Client: My target is an IPT/TIG domain-containing protein from a Deltaproteobacteria bacterium, possibly just one domain of it: MIRAGVSAMLGIASVTLASCTDDGGPRLHAATPASSVAGGMTVLTGTRLCGESGNCATAGGAVRIGLDDAVQANITMYSDTSAEIRIPTVTPVGPTSIVLTVNEKASNTLAFEILPP

The starting design is a 68-residue minibinder: SLYRRLYRRKRRLTRRLQRLQQQAQRLEERGDPRSRRYRREYRRLYREFNRTYRLKRRTYYRMRRLAQ

This is the structural model for those sequences.
């Protein structure tokens, strides 16, 4: 049934709180507003959104919405601490998630909601 | 295997979603949103995208269940 690894892993679980360091990847803190209709706009705030270099002109960040990164949003304003995005009009209504990827590193998953029109 | 077949299906659905989104983007760039043609084509793309998204979601969760 349960392998012996459960007891050995309890100490490791405690260490994970001390080991929550990003590998230089981006982090999303909030979307303002936290909900929008498809076709609307929101501003993502965070850190390292343009990557370790912070050079937003060459960073090539991508924002994706939904399960398994199914919908790509357009970034309309982009800095290392904020990204304004336009939500594609095809985006399904309902609770969803947003991830930003830059330099092949993905952010945390940020909760968001697509409102009915 | 079942898992590999589901993986290939998910990949096909992902490519279809990408094509549908590209079509919607081109419609938005070229079209007149007040025109009847634009509204009809937009509704078609929206329905097809959402249907395809739901199929991908189902496939994704079946794969997760098999991987547990």
């Amino acid at each position: 049934m349960i392998r012996a690894g459960v007891s050995a892993m309890l100490g490791i679980a405690s260490v994970t709180l001390a080991s929550c360091t990003d590998d230089g990847g981006p982090r999303l803190h909030a979307a303002t507003p936290a909900s929008s209709v498809a076709g609307g706009m929101t501003v993502l705030t965070g850190t390292r959104l343009c990557g370790e270099s912070g050079n937003c002109a060459t960073a090539g960040g991508a924002v994706r919405i939904g399960l398994d990164d199914a919908v790509q949003a357009n970034i309309t304003m982009y800095s290392d601490t904020s990204a304004e995005i336009r939500i594609p009009t095809v985006t399904p209504v309902g609770p969803t998630s947003i991830v930003l990827t830059v330099n092949e590193k993905a952010s945390n998953t940020l909760a968001f909601e697509i409102l009915p029109p | 295997s079942l898992y590999r077949r589901l993986y290939r299906r998910k990949r096909r659905l992902t490519r279809r979603l990408q094509r549908l989104q590209q079509q919607a983007q081109r419609l938005e760039e070229r079209g007149d949103p007040r025109s009847r043609r634009y509204r009809r084509e937009y509704r078609r793309l929206y329905r097809e995208f959402n249907r395809t998204y739901r199929l991908k979601r189902r496939t994704y969760y079946r794969m997760r269940r098999l991987a547990q």

How does it sit?

Consultant: Every structure and binding outcome here is computed from modeled complexes, not measured. Two binder helices lie against target loops and a neighboring strand. Lys10, Lys56, Arg57, Tyr60 and Tyr61 surround the target's Leu67 and Asp68, while Tyr53 and Gln21 hydrogen-bond to the target's backbone. Tyr46, Phe49 and Asn50 gather around target Val90, and Glu28 and Tyr42 meet target Thr89.

Client: Call the best design so far the parent, with each step making replacements in it. Is T14K predicted to be enhancing, neutral or detrimental for affinity?

Consultant: Strongly detrimental. Thr14, on the first helix, only grazes target Asp68. Lysine might seem a natural partner for that acid, yet the variant has no reliable modeled placement. Perhaps another long, positive side chain crowds the binder's Lys10 and Lys56.

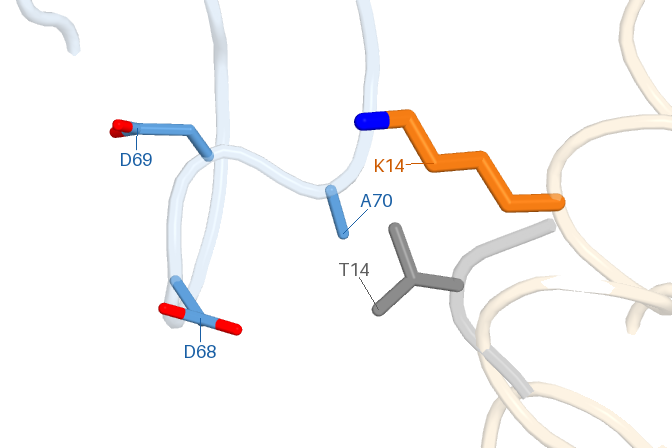
T14K laid onto the parent's pose near target Asp68, Asp69 and Ala70, with the old side chain gray, the new one orange and target residues blue. Each close-up shows one of several predicted models, with close polar atoms joined by dashes; the text goes by what most predictions agree on, which may be fewer bonds.

Client: What happens to binding with K10G, L17I, E28I and Y42I together?

Consultant: It likely drops sharply. Lys10 loses the charge that pairs with target Asp68, and isoleucines cannot supply the hydrogen bonds Glu28 and Tyr42 make to target Thr89. Leu17 only brushes target Ala70. No convincing complex emerges, and the blame cannot be divided.

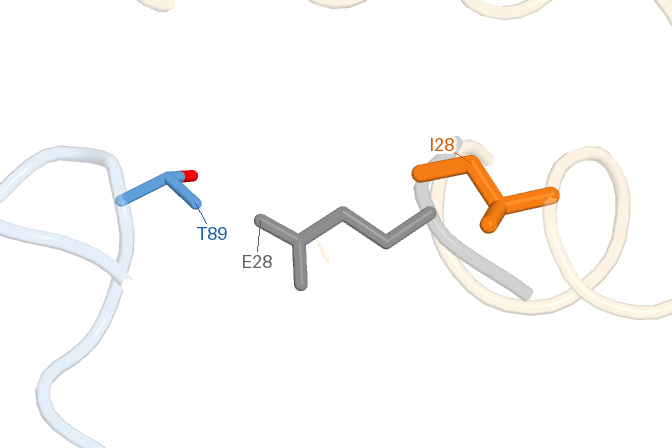
E28I overlaid on the parent's pose, beside target Thr89.

Client: Can a variant with F49Y, N50E, R57A and Y60F out-bind the parent?

Consultant: No, it is predicted to fall far short, with no dependable pose. These second-helix replacements add a hydroxyl against target Val71 and Val90, put an acid where Asn50 bonds to the target backbone, and trim two side chains resting on target Leu67. Any of them could contribute.

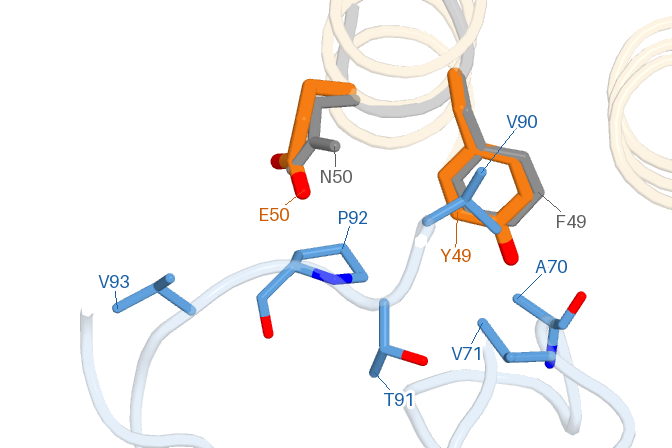
F49Y and N50E on the parent's pose, with target Ala70, Val71 and Val90 through Val93.

Client: How would you classify R57H alone?

Consultant: Very detrimental, by prediction. Arg57 lays its flexible chain against target Leu67, whereas the histidine variant finds no trustworthy placement. A stiff ring close to the helix may fit this spot poorly.

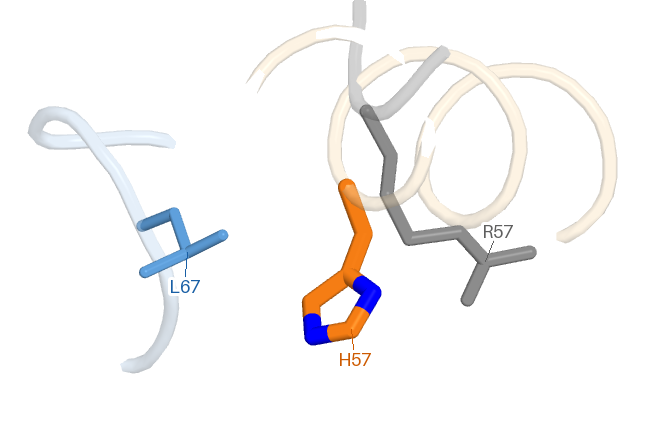
R57H next to target Leu67.

Client: What does N50Q do to binding?

Consultant: It likely goes up, and this variant becomes the parent. Like asparagine, Gln50 hydrogen-bonds to the backbone of target Val90 and rests against target Pro92. Its extra methylene may let the amide reach more comfortably. Meanwhile, binder Tyr42 trades its backbone bond and packing at target Thr89 for a bond to that residue's side chain.

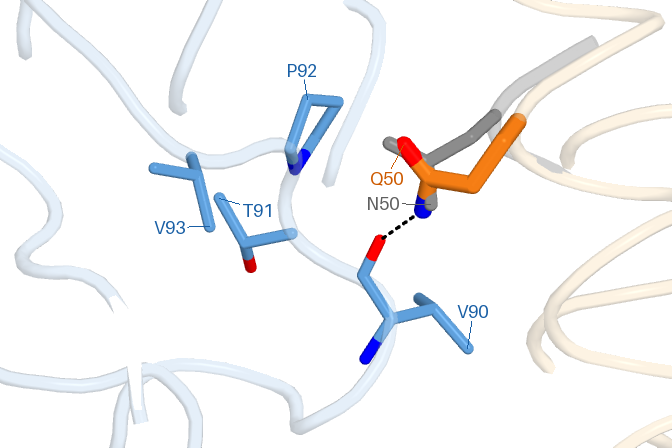
N50Q with target Val90, Thr91, Pro92 and Val93.

Client: Could R57Q beat this new parent?

Consultant: No, the prediction is roughly a tie, so Arg57 stays. Glutamine leans on target Leu67 as arginine does, which suggests that the positive charge is dispensable here.

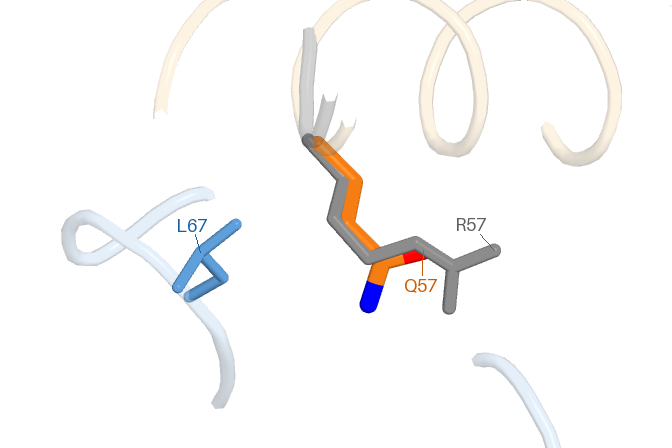
R57Q alongside target Leu67.

Client: Which category fits K10R, A24V, Y46E and R57F combined?

Consultant: Heavily detrimental in the models, with no credible complex. Y46E swaps a ring lying on target Val90 for an acid, a poor match for a nonpolar surface. But Ala24 also grows beside that valine, a ring arrives by target Leu67, and target Asp68 gets a different partner, so the cause is unresolved.

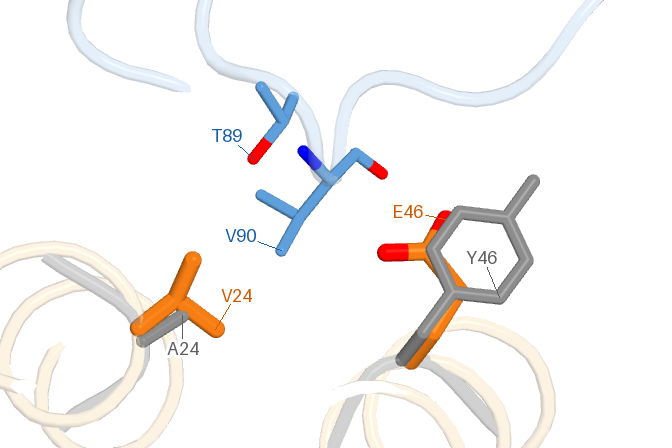
Y46E and A24V superimposed on the parent's pose, near target Thr89 and Val90.

Client: Where does binding go with Q21R?

Consultant: Probably far down. Gln21, on the first helix, bonds to the backbone of target Gln72 in a strand and sits against target Pro88. Arginine can donate hydrogen bonds too, but may be too long for this space, and its variant cannot be placed with confidence.

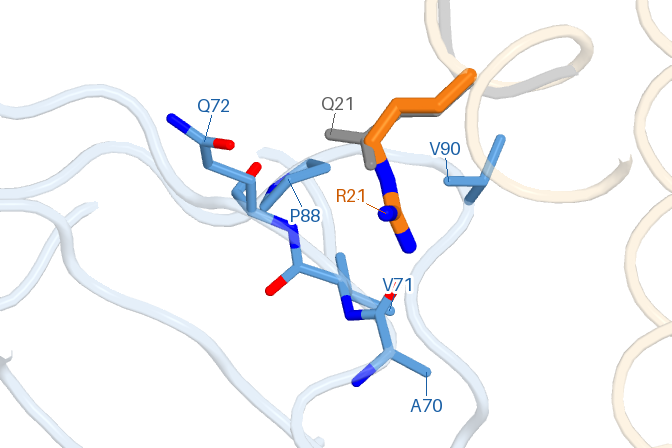
Q21R on the parent's pose, among target Ala70, Val71, Gln72, Pro88 and Val90.

Client: Can Q50R outdo the parent?

Consultant: No, it is expected to bind much more weakly, and no firm pose appears. The glutamine's bond to target Val90 and its fit against target Pro92 may depend on a modest, neutral amide, which a long, charged arginine cannot imitate.

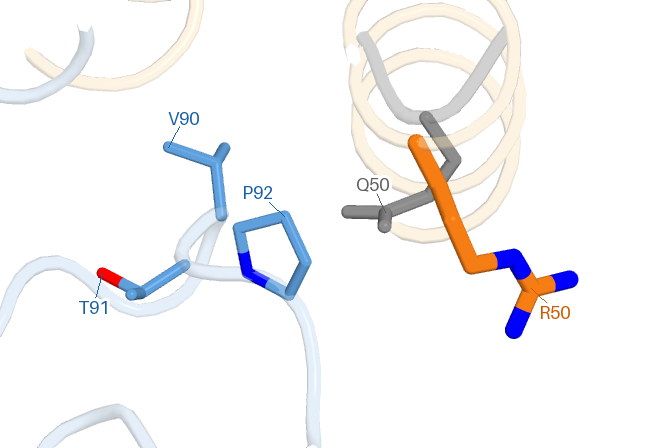
Q50R facing target Val90, Thr91 and Pro92.

Client: Are K10L, L17V, F49M and Y60F together enhancing, neutral or detrimental?

Consultant: Predicted to be severely detrimental, without a reliable complex. Leucine cannot keep Lys10's salt bridge to target Asp68, and methionine removes the ring lying on target Val71 and Val90. Leu17 also shrinks near target Ala70, and Tyr60 loses its hydroxyl by target Leu67 and Asp68. No single effect is isolated.

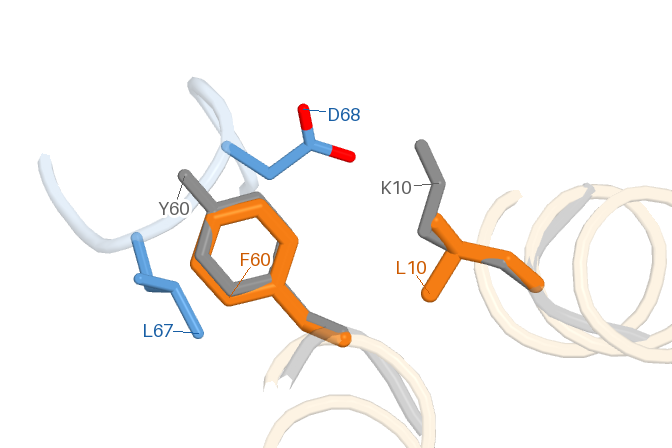
Y60F and K10L overlaid on the parent's pose, around target Leu67 and Asp68.

Client: What happens with F49Y by itself?

Consultant: Binding likely falls steeply, and the models settle on no clear pose. Phe49 nestles against target Val71 and Val90, where an added hydroxyl may lack room or a polar partner. This replacement could be enough to explain the earlier combination containing it.

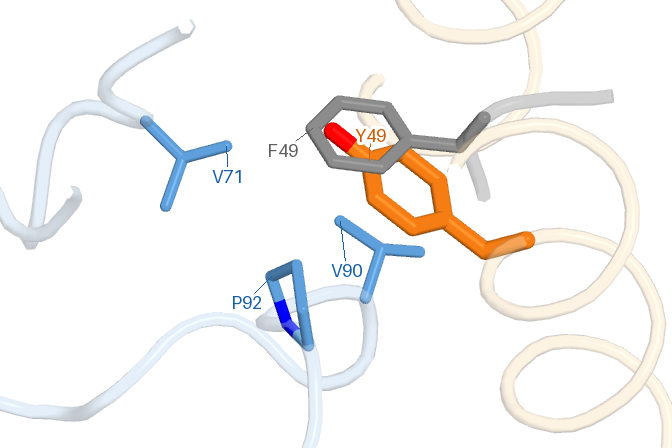
F49Y with target Val71, Val90 and Pro92.

Client: Can E28M bind better than the parent?

Consultant: No, it is predicted to trail badly. Glu28, on the first helix, touches target Thr89 and hydrogen-bonds to it, while the methionine variant has no dependable placement. Methionine offers similar length without the carboxylate, so the polar interaction seems to matter.

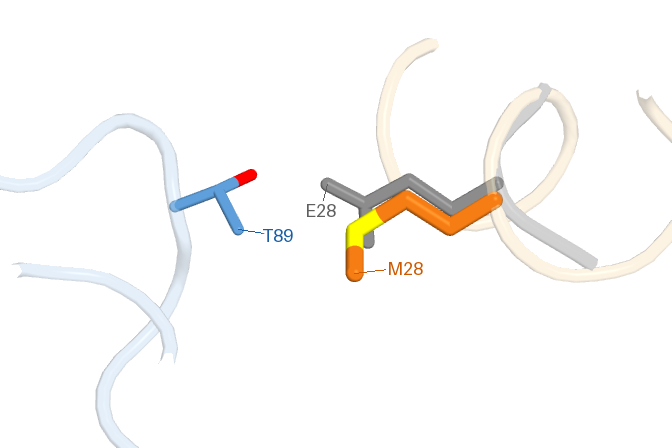
E28M laid onto the parent's pose at target Thr89.

Client: How does Y61V classify?

Consultant: Detrimental in the prediction, though less drastically. Tyr61, late in the second helix, only skims target Leu67 in this parent, and valine makes no lasting target contact. The loss may reflect that missing touch or valine's weaker preference for helices.

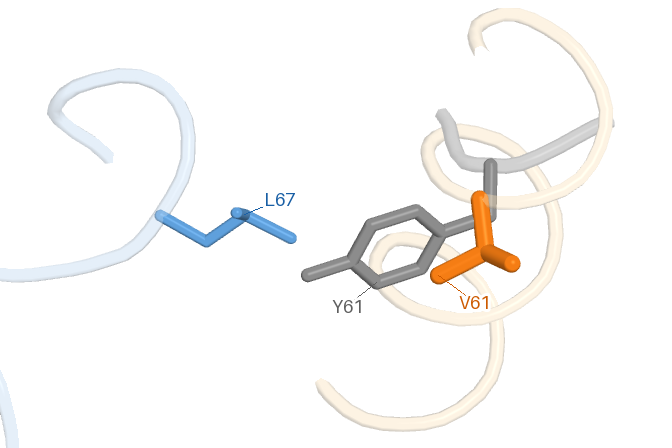
Y61V near target Leu67.

Client: What becomes of binding with Y53V?

Consultant: It likely plunges, with no convincing pose left. Tyr53, in the middle of the second helix, lies against target Ala70 and Pro92 and bonds to the backbone of target Leu67. Valine is nonpolar, but has neither the reach nor the hydroxyl.

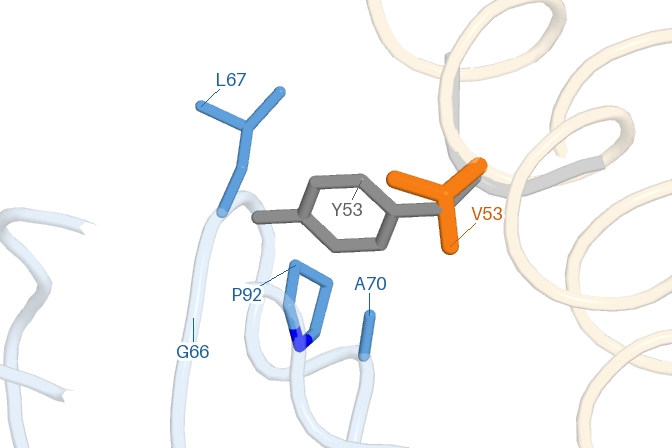
Y53V on the parent's pose, with target Gly66, Leu67, Ala70 and Pro92.

Client: Can Y53S surpass the parent?

Consultant: No, it is also predicted to fall far short and lacks a reliable placement. Serine has a hydroxyl, but probably holds it too far from target Leu67. Both replacements suggest that the ring is needed to span and fill this space.

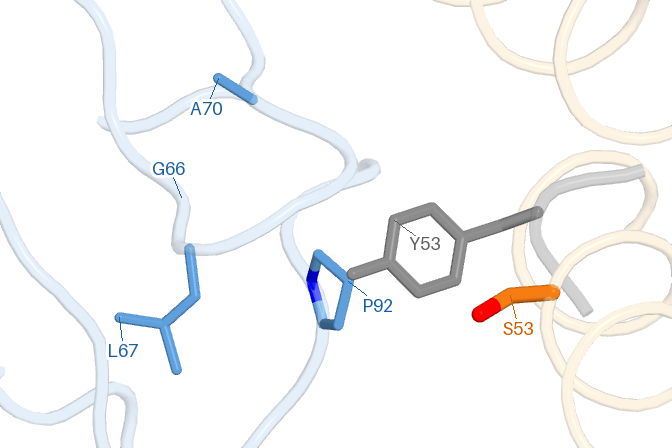
Y53S with target Gly66, Leu67, Ala70 and Pro92.

Client: What class of effect does Q50F have?

Consultant: A strongly detrimental one, as modeled, with no trustworthy complex. Phenylalanine could in principle stack on target Pro92, but its side chain cannot make glutamine's bond to target Val90. As with arginine, bulk may also be a problem.

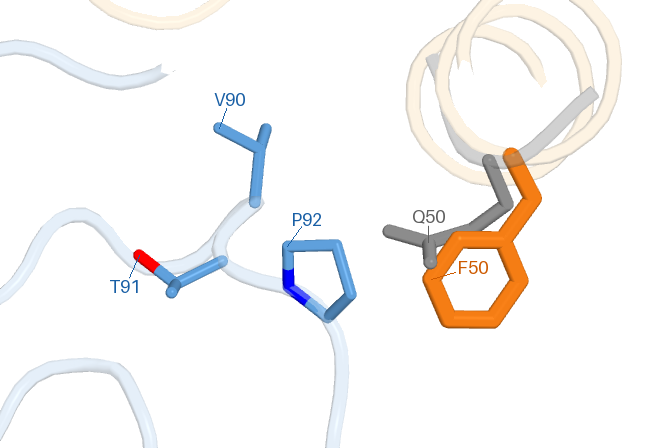
Q50F superimposed on the parent's pose, by target Val90, Thr91 and Pro92.

Client: What happens to binding with Q25E?

Consultant: It likely rises, making this the new parent. On the first helix, Gln25 grazes target Asn74, whereas Glu25 grazes target Gln72 and Pro88. Elsewhere, binder Gln21 gains contact with target Val90, and binder Phe49 with target Pro92. The glutamate's own light contacts explain little, so the benefit may come from a subtle reseating.

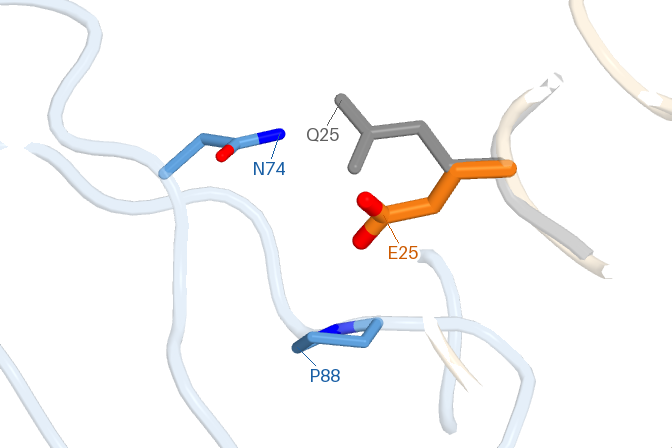
Q25E with target Asn74 and Pro88.

Client: Can Y42F out-bind that parent?

Consultant: No, its predicted binding is far weaker, and its pose is uncertain. Here Tyr42, on the second helix, hydrogen-bonds to both the backbone and side chain of target Thr89. Phenylalanine lacks only the hydroxyl, which points to those bonds as important.

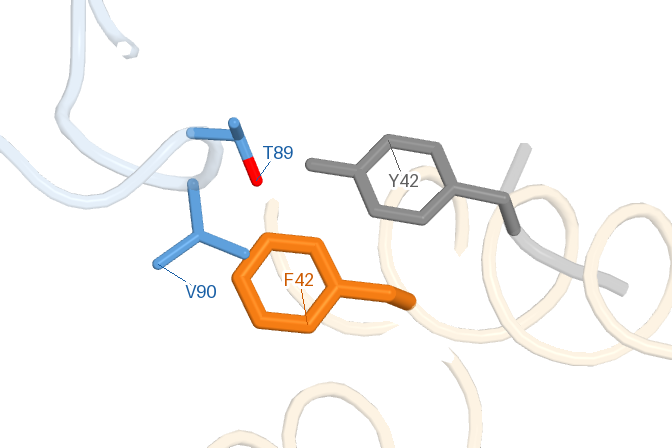
Y42F overlaid on the parent's pose, near target Thr89 and Val90.

Client: How would you classify A24V, R26D, R57A and R64Q together?

Consultant: Enhancing, by prediction, and all four carry forward. Val24 presses against target Val90, which alanine only brushes, a plausible nonpolar gain. Ala57 keeps just a faint touch on target Leu67, and binder Phe49 loses contact with target Pro92. Binder positions 26 and 64 make no steady target contact before or after, though the very basic binder sheds positive charge. No replacement can take sole credit. A24V and R57A each appear in an earlier losing combination, so a group's failure need not condemn every member.

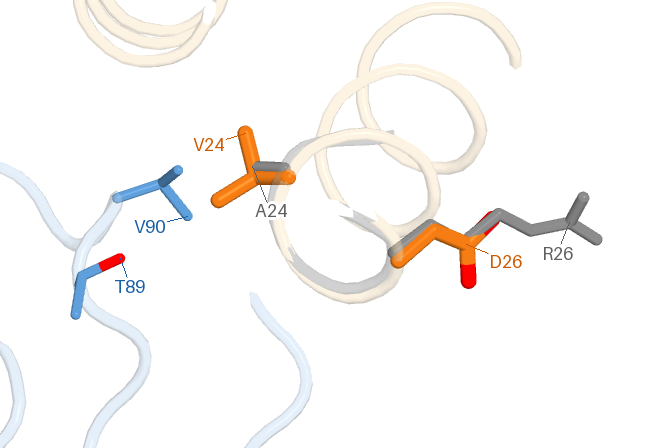
A24V and R26D, with target Thr89 and Val90.

Client: Which design is best overall?

Consultant: The one carrying A24V, Q25E, R26D, N50Q, R57A and R64Q: SLYRRLYRRKRRLTRRLQRLQQQVEDLEERGDPRSRRYRREYRRLYREFQRTYRLKARTYYRMQRLAQ

It has a confidently modeled interface and is predicted to bind far better than the starting design.

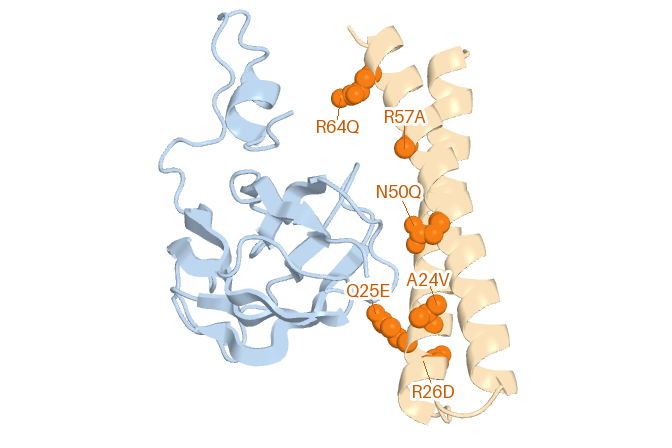
The whole final complex, with the target pale blue, the binder pale orange and side chains that differ from the start as orange spheres.

Client: What does this target want from a binder?

Consultant: The predictions favor nonpolar packing around target Val90, bordered by well-placed hydrogen bonds. In the binder, that means Phe49, Tyr46 and probably Val24 on that patch, with glutamines at 21 and 50 reaching the target backbone. Glu28 and the hydroxyl of Tyr42 serve target Thr89, and glutamate is preferred over glutamine at 25.

At the target's Leu67 and Asp68 loop, they favor binder Tyr53 for both its ring and its hydroxyl, and tyrosine over valine at 61. The best design also keeps Lys10 and Lys56 for salt bridges and Tyr60 for packing, though none is tested alone. Binder position 57 accepts glutamine and, in combination, alanine.

They argue against lysine at binder position 14, arginine at 21 or 50, phenylalanine at 50, histidine at 57, a hydroxyl at 49, small side chains at 53, and removing the polar tips of 28 and 42.